# Minibinder design against a Bacillota flavodoxin-like domain

A tyrosine on a strand, flanked by glycine-rich loops and a methionine-rich helix, marked the binding site on the target, a flavodoxin-like domain-containing protein from Bacillota. All structures and binding effects described here were computed, not measured.

Target sequence: MKKVVVIYGSKYGTTEKYAKWISEELNCDLFSYKSIKKDNLLNYDTIIYGGGLYAGGVKGISILKNNFEKIKAKDIVIFTCGISDPKDMNNVNQINANINRIFDLQKNKITIFNLRGGIDYSKLTFLHKTMMKMLKKKVENIEEENLTNENREFLDTYGKKVYFMDKTEIRDIADFVKKKMNL

Starting binder: VSSPERPMRRLIRRLGRVERVDGDVYITFDDDDDKDVVFVGDSDDDDDDVIVESLFRALRLFGFF

Backbone model:
Amino acid sequence: MKKVVVIYGSKYGTTEKYAKWISEELNCDLFSYKSIKKDNLLNYDTIIYGGGLYAGGVKGISILKNNFEKIKAKDIVIFTCGISDPKDMNNVNQINANINRIFDLQKNKITIFNLRGGIDYSKLTFLHKTMMKMLKKKVENIEEENLTNENREFLDTYGKKVYFMDKTEIRDIADFVKKKMNL
Amino acid sequence: VSSPERPMRRLIRRLGRVERVDGDVYITFDDDDDKDVVFVGDSDDDDDDVIVESLFRALRLFGFF
């Protein structure tokens, strides 16, 4: 009788879509971090938290952080959803370093999966559009010989609707959780 | 004046809050119904230039979802 929950924090819906796919594959409970109460959190043996990446953080991660002493003995899985390519280990290392600031990954057994989402500039809030416009200007100021392929991809996709989502990516997460549940 | 660092610094000053939590430095922005939290560094890294560069680095890596 092992109980699993997927909890998500999502501004633009990409992380929510991944969370829904995972909950369907596992046939488990699904909540937004805004809707789950901390008492219900304690009822689960496995907690899967998915957060959209926000400038050095994971959206809504405070639900885990604020309750960590009560849940740290449970199986905890975190997945992130961001724009950078998670096949590049430099990106993964930087993302996971930010999670390590919240949780000591050497001391606590937390499994992390890094997923890629997308961006639709037409749906960004004014604040996020403004930040991305300033980033574009910064990348444009880089000398041509110093431009990375990632810089070029950013400039080529700026202002467009770009989707990097891949439903097959959730199967690794689901398989990991099923193995932990001895299923 | 095409340098994005000055407008970004202004954005942080007008809309951000620089906070220290357990020796770490963060910037928090309110965005509609949500909060964005940006890690900057430890207490030695609260210089405005470091804060601005940290935000640009985070935007490049993470974006919004």

That tyrosine was the target's Tyr54. The 65-residue binder faced the site with two helices, its strands and its C-terminal tail. Each candidate carried three changes to the running best, initially the starting binder.

## p.Val38Phe/p.Glu53Ile/p.Phe62Ile

Per the model, these changes probably lowered affinity sharply. On the binder's second helix, Phe62 had packed against target Leu53, Tyr54, Ala55 and Ile95, whereas the smaller isoleucine reached only Tyr54. Binder Ile53 could not keep glutamate's salt bridge to target Lys138. These losses likely outweighed Phe38's new contact with target Met131.

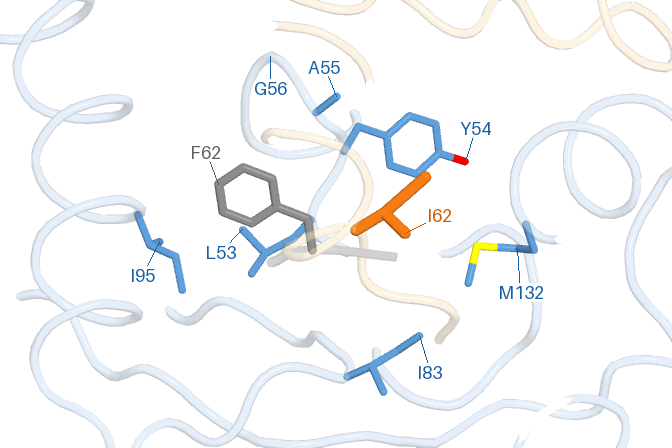
The p.Phe62Ile change near target Tyr54 and Ile95, with the old side chain gray, the new one orange and target residues blue. In every panel, a dashed line is a polar contact in that particular model; the text follows the consensus of the predictions, so the two can differ.

## p.Pro4Ser/p.Pro7Ala/p.Ala58Pro

Once these changes were made, the predicted interaction was severely undermined. The pose shifted. Both first-helix prolines had rested on target Met134, but Ser4 only hydrogen-bonded to target Lys137 and Ala7 made no lasting contact. Binder Pro58 lost alanine's contact with target Ala55 and, lacking a backbone NH, may have distorted the second helix.

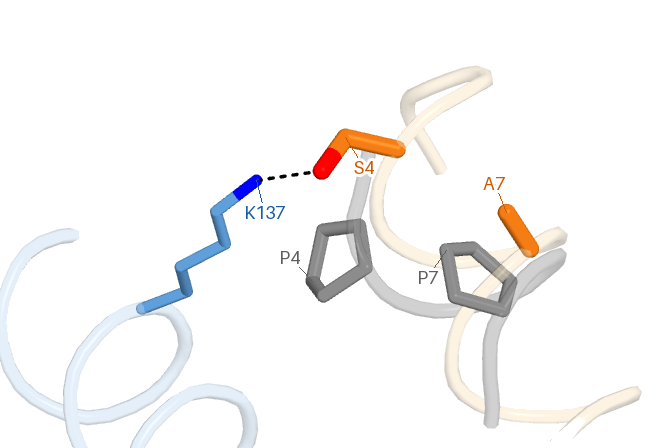
The p.Pro4Ser/p.Pro7Ala changes near target Lys137, with the old binder overlaid on the new pose.

## p.Pro4Ser/p.Glu5Asp/p.Ala58Pro

With these changes in place, the binder was predicted to fall far short of the running best. It could not be placed reliably, so its contacts were unknown. Shortening Glu5 may have strained its salt bridge to target Lys138, but the two changes shared with the previous candidate were the likelier cause.

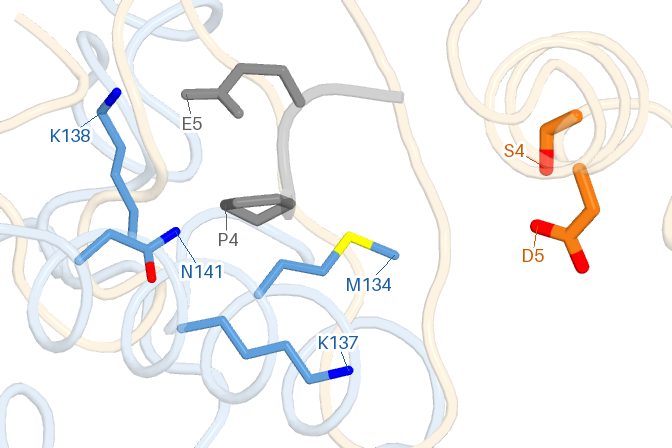
The p.Pro4Ser/p.Glu5Asp changes overlaid on the earlier pose, near target Met134, Lys137 and Lys138.

## p.Phe29Leu/p.Lys35Ile/p.Phe62Met

Predicted affinity for this candidate went steeply down. On the binder's second strand, Leu29 only grazed target Leu127 and Met131, which phenylalanine had covered. Binder Met62 kept most of its predecessor's contacts but lost target Ile95. Position 35 stayed off the interface, so the two lost rings probably mattered most.

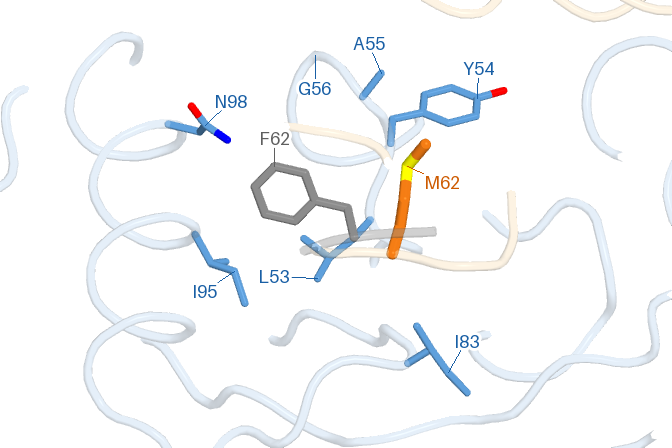
The p.Phe62Met change near target Leu53, Tyr54 and Ile95.

## p.Val38Leu/p.Leu61Arg/p.Phe65Asn

According to the model, this set probably boosted affinity, and it became the running best. On the binder's third strand, the longer Leu38 traded target Ala55 for Tyr54 and Met131. Arg61, on the second helix, added a salt bridge to target Glu150. Terminal Asn65 hydrogen-bonded to the backbone of target Leu53 and Ile83, which a phenylalanine side chain cannot do. Any of the three could have contributed.

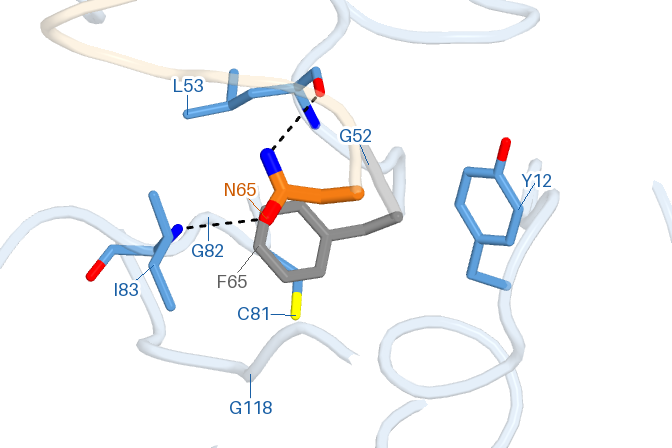
The p.Phe65Asn change near target Leu53, Gly82 and Ile83.

## p.Pro7Ala/p.Asp42Pro/p.Arg60Leu

After these changes, the modelled interaction was strengthened, and they too were carried forward. On the second helix, Leu60 gave up arginine's hydrogen bond to target Asn151, kept Leu135 and Glu150, and reached Phe154, suggesting that this largely nonpolar patch suited leucine. Binder Pro42 still packed on target Arg101 without aspartate's salt bridge, and Ala7 kept the contact with target Met134.

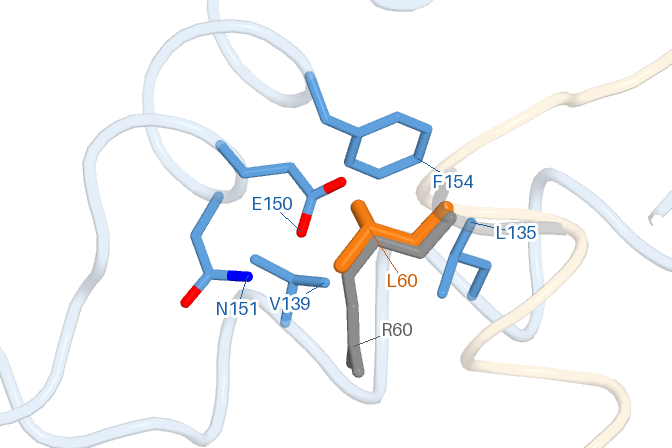
The p.Arg60Leu change near target Leu135, Glu150 and Phe154.

## p.Leu55Asn/p.Phe56Arg/p.Leu60Tyr

Carrying these changes, the binder was expected to underperform the running best by a wide margin. No trustworthy pose emerged. All three put polar groups on the second helix, where Phe56 had covered target Met134 and Leu135, so lost hydrophobic packing was a plausible cause.

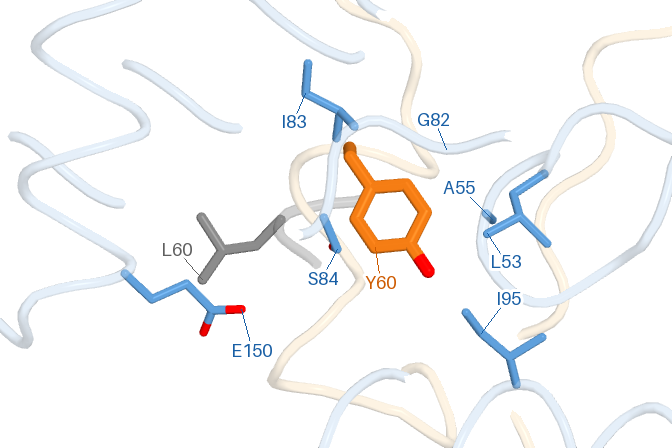
The p.Leu60Tyr change overlaid on the earlier pose, near target Ile83, Ser84 and Glu150.

## p.Thr28Val/p.Asp33Gly/p.Ser43Asp

The affinity prediction came back essentially flat, and the running best was kept. Binder positions 28 and 43 had no persistent target contact before or after, and loop residue Asp33 had only brushed target Lys34, so there was apparently little to lose.

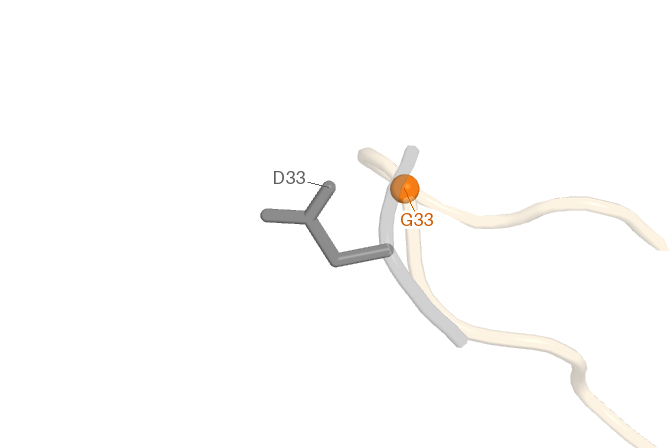
The p.Asp33Gly change, with no target residue close enough to draw.

## p.Lys35Arg/p.Leu38Val/p.Asn65Phe

Per the model, this combination probably reduced affinity. Two changes restored starting residues: Val38 lost target Met131, and Phe65 packed more widely but gave up asparagine's side-chain hydrogen bonds. Binder Arg35 made no stable contact. The result supported Leu38 and Asn65 as a pair without separating them.

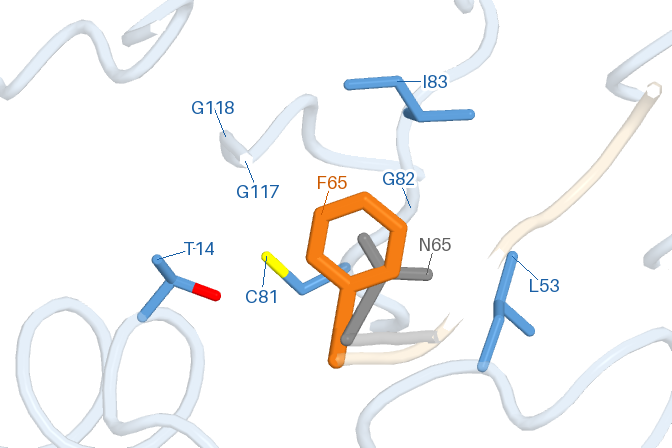
The p.Asn65Phe change near target Leu53, Ile83 and Gly118.

## p.Asp24Glu/p.Asp34Tyr/p.Gly63Ile

Once these changes were introduced, the computed interaction was weakened. Binder Glu24 lost the salt bridge to target Arg101, and Tyr34 lost those to target Lys34 and Lys59. In the tail, Ile63 reached target Ile83, Met132 and Phe154 but dropped glycine's backbone hydrogen bond to Ala55. The added packing apparently did not repay these losses.

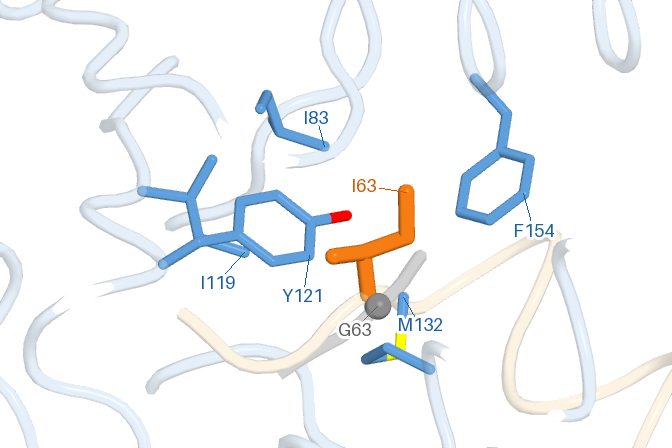
The p.Gly63Ile change near target Ile83, Met132 and Phe154.

## p.Phe29Ala/p.Phe64Trp/p.Asn65Glu

With this set in place, the binder trailed the running best in predicted affinity. Binder Trp64 kept phenylalanine's contacts and added target Leu124. Glu65 hydrogen-bonded along the target loop from Ser10 to Thr15, whose backbone NH groups could suit a carboxylate, but left Cys81 and Gly82. Binder Ala29 lost target Met131 and nearly lost Leu127, which may have masked any gain in the tail.

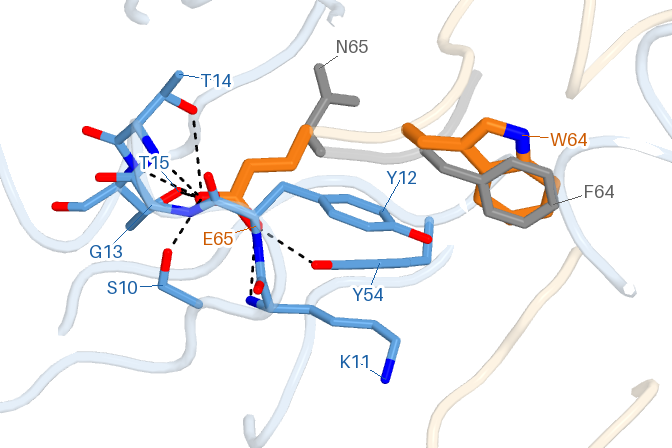
The p.Phe64Trp/p.Asn65Glu changes near the target's Ser10–Thr15 loop and Tyr54.

## p.Asp34Leu/p.Leu60Trp/p.Phe62Leu

This candidate registered a large drop in predicted affinity. Binder Leu62 kept only target Gly56 and Ile95, losing Leu53, Ala55 and Gln94. The bulky Trp60 reached target Val139 and Ile142 but left Phe154, and Leu34 exchanged its lysine salt bridges for contact with target Leu127. Each change thus surrendered an existing contact.

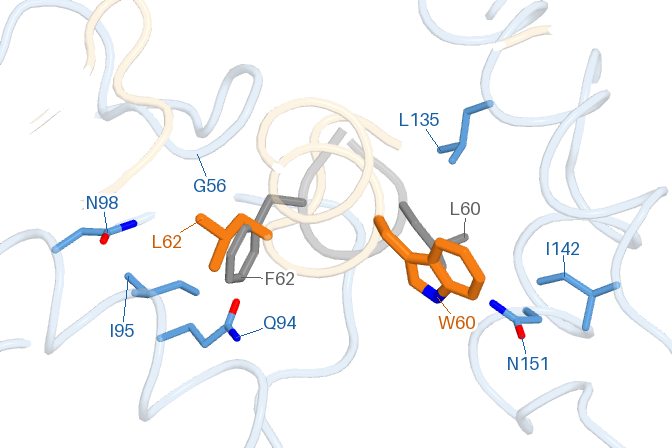
The p.Leu60Trp/p.Phe62Leu changes near target Gly56, Ile95 and Leu135.

## p.Ala7Leu/p.Asp24His/p.Asn65Lys

The model indicated that these changes probably lowered affinity. Binder Leu7 touched target Met134 as alanine had, while His24 stayed against target Arg101 without a salt bridge. Lys65 swapped asparagine's hydrogen bonds to the target's Leu53 and Ile83 backbone for one to Gly118. The weaker polar pairing was a likely cause.

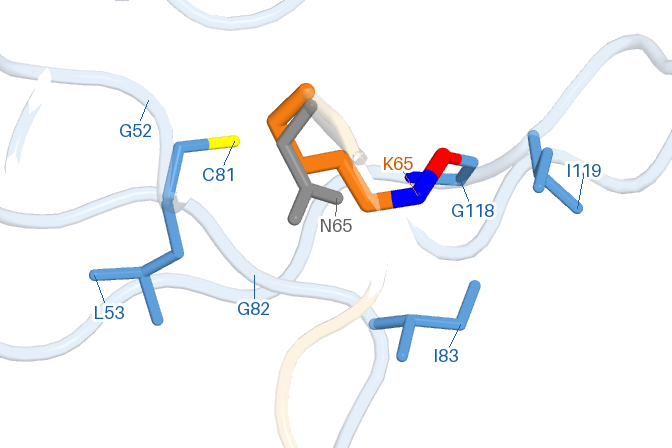
The p.Asn65Lys change near target Leu53, Ile83 and Gly118.

## p.Phe29Trp/p.Arg61Ser/p.Phe62Tyr

Following these changes, the predicted interaction was undermined. Binder Trp29 retained target Leu127 and Met131, and Tyr62 retained all of phenylalanine's partners except target Gln94. Ser61 reduced the salt bridge with target Glu150 to a hydrogen bond. Either the lost charge or the larger aromatics could have been responsible.

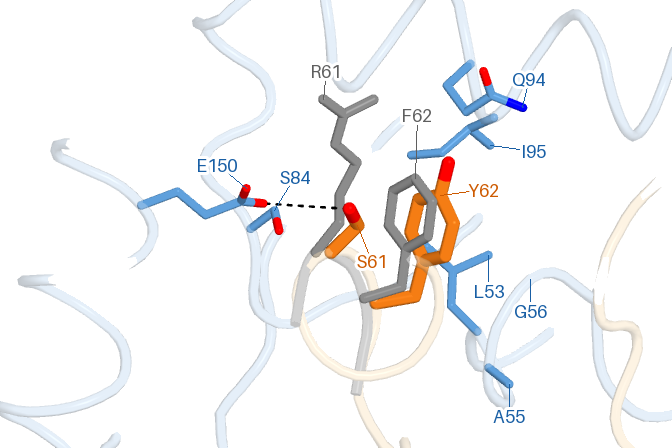
The p.Arg61Ser/p.Phe62Tyr changes near target Ser84, Ile95 and Glu150.

## p.Glu5Ser/p.Leu38Gln/p.Phe64His

With these changes, the binder was modelled as far weaker than the running best. Phe64 had packed among target Tyr12, Tyr54, His128, Met131 and Met132, but the more polar histidine kept only Tyr12 and turned toward Ile119 and Asp120. Binder Gln38 also left target Tyr54 and Met131, and Ser5 lost the salt bridge to target Lys138. Uncovering the site's hydrophobic center was probably costly.

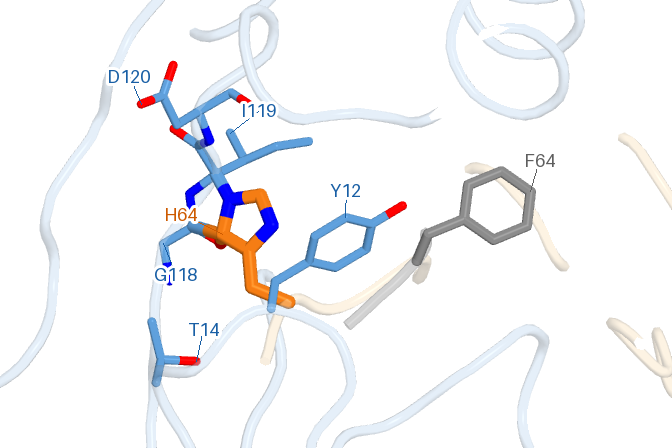
The p.Phe64His change near target Tyr12, Ile119 and Asp120, with the old binder overlaid on the new pose.

## p.Pro42Gly/p.Leu60Tyr/p.Gly63Leu

Computed affinity fell markedly for this candidate. Binder Gly42 lost target Arg101, and Tyr60 hydrogen-bonded to target Thr148 and Asn151 but left Phe154. Leu63 took up that contact at the expense of the backbone bond to target Ala55. Neighboring Phe64 lost target Met131, suggesting that the extra bulk disturbed the tail.

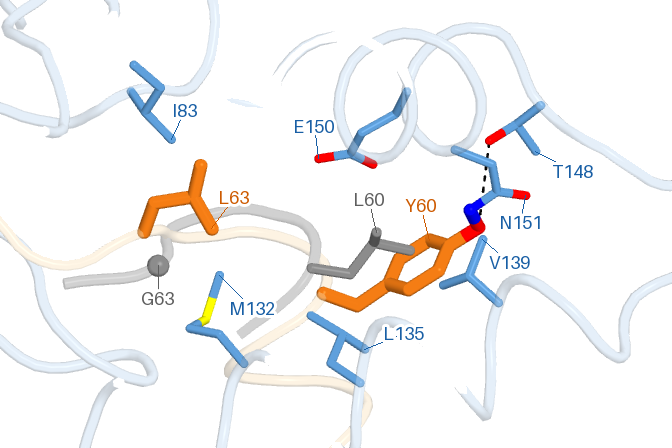
The p.Leu60Tyr/p.Gly63Leu changes near target Met132, Leu135 and Asn151.

## The overall best design

The best design combined p.Val38Leu/p.Leu61Arg/p.Phe65Asn with p.Pro7Ala/p.Asp42Pro/p.Arg60Leu. It was predicted to bind better than the starting binder, with a confidently modelled interface.

Final binder: VSSPERAMRRLIRRLGRVERVDGDVYITFDDDDDKDVLFVGPSDDDDDDVIVESLFRALLRFGFN

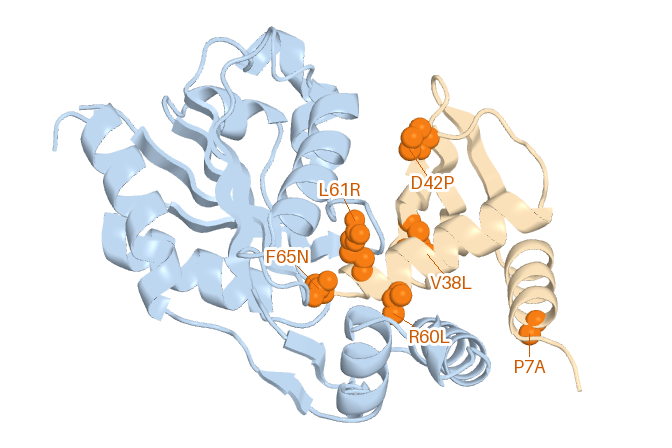
The final complex, with the target pale blue, the binder pale orange and side chains that differ from the start as orange spheres.

## What this target wants from a binder

No change was tested alone, so these preferences were inferred. The predictions favored a hydrophobic center, with binder Phe29, Leu38, Phe56 and Phe64 covering target Tyr54 and the methionine-rich helix, Phe62 reaching target Leu53 and Ile95, and Leu60 meeting target Leu135 and Phe154. In the tail, they favored glycine at position 63 and asparagine at 65, both hydrogen-bonding to target backbone. Around the rim they favored complementary charges: binder Glu5 and Glu53 for target Lys138, Asp24 for Arg101, Asp34 for Lys34 and Lys59, and Arg61 for Glu150.

The predictions argued against smaller or more polar replacements for the binder's interface phenylalanines, large aromatics at 60, bulk at 63, and serine at 4 combined with proline at 58. New contacts generally failed to help when those anchors were lost.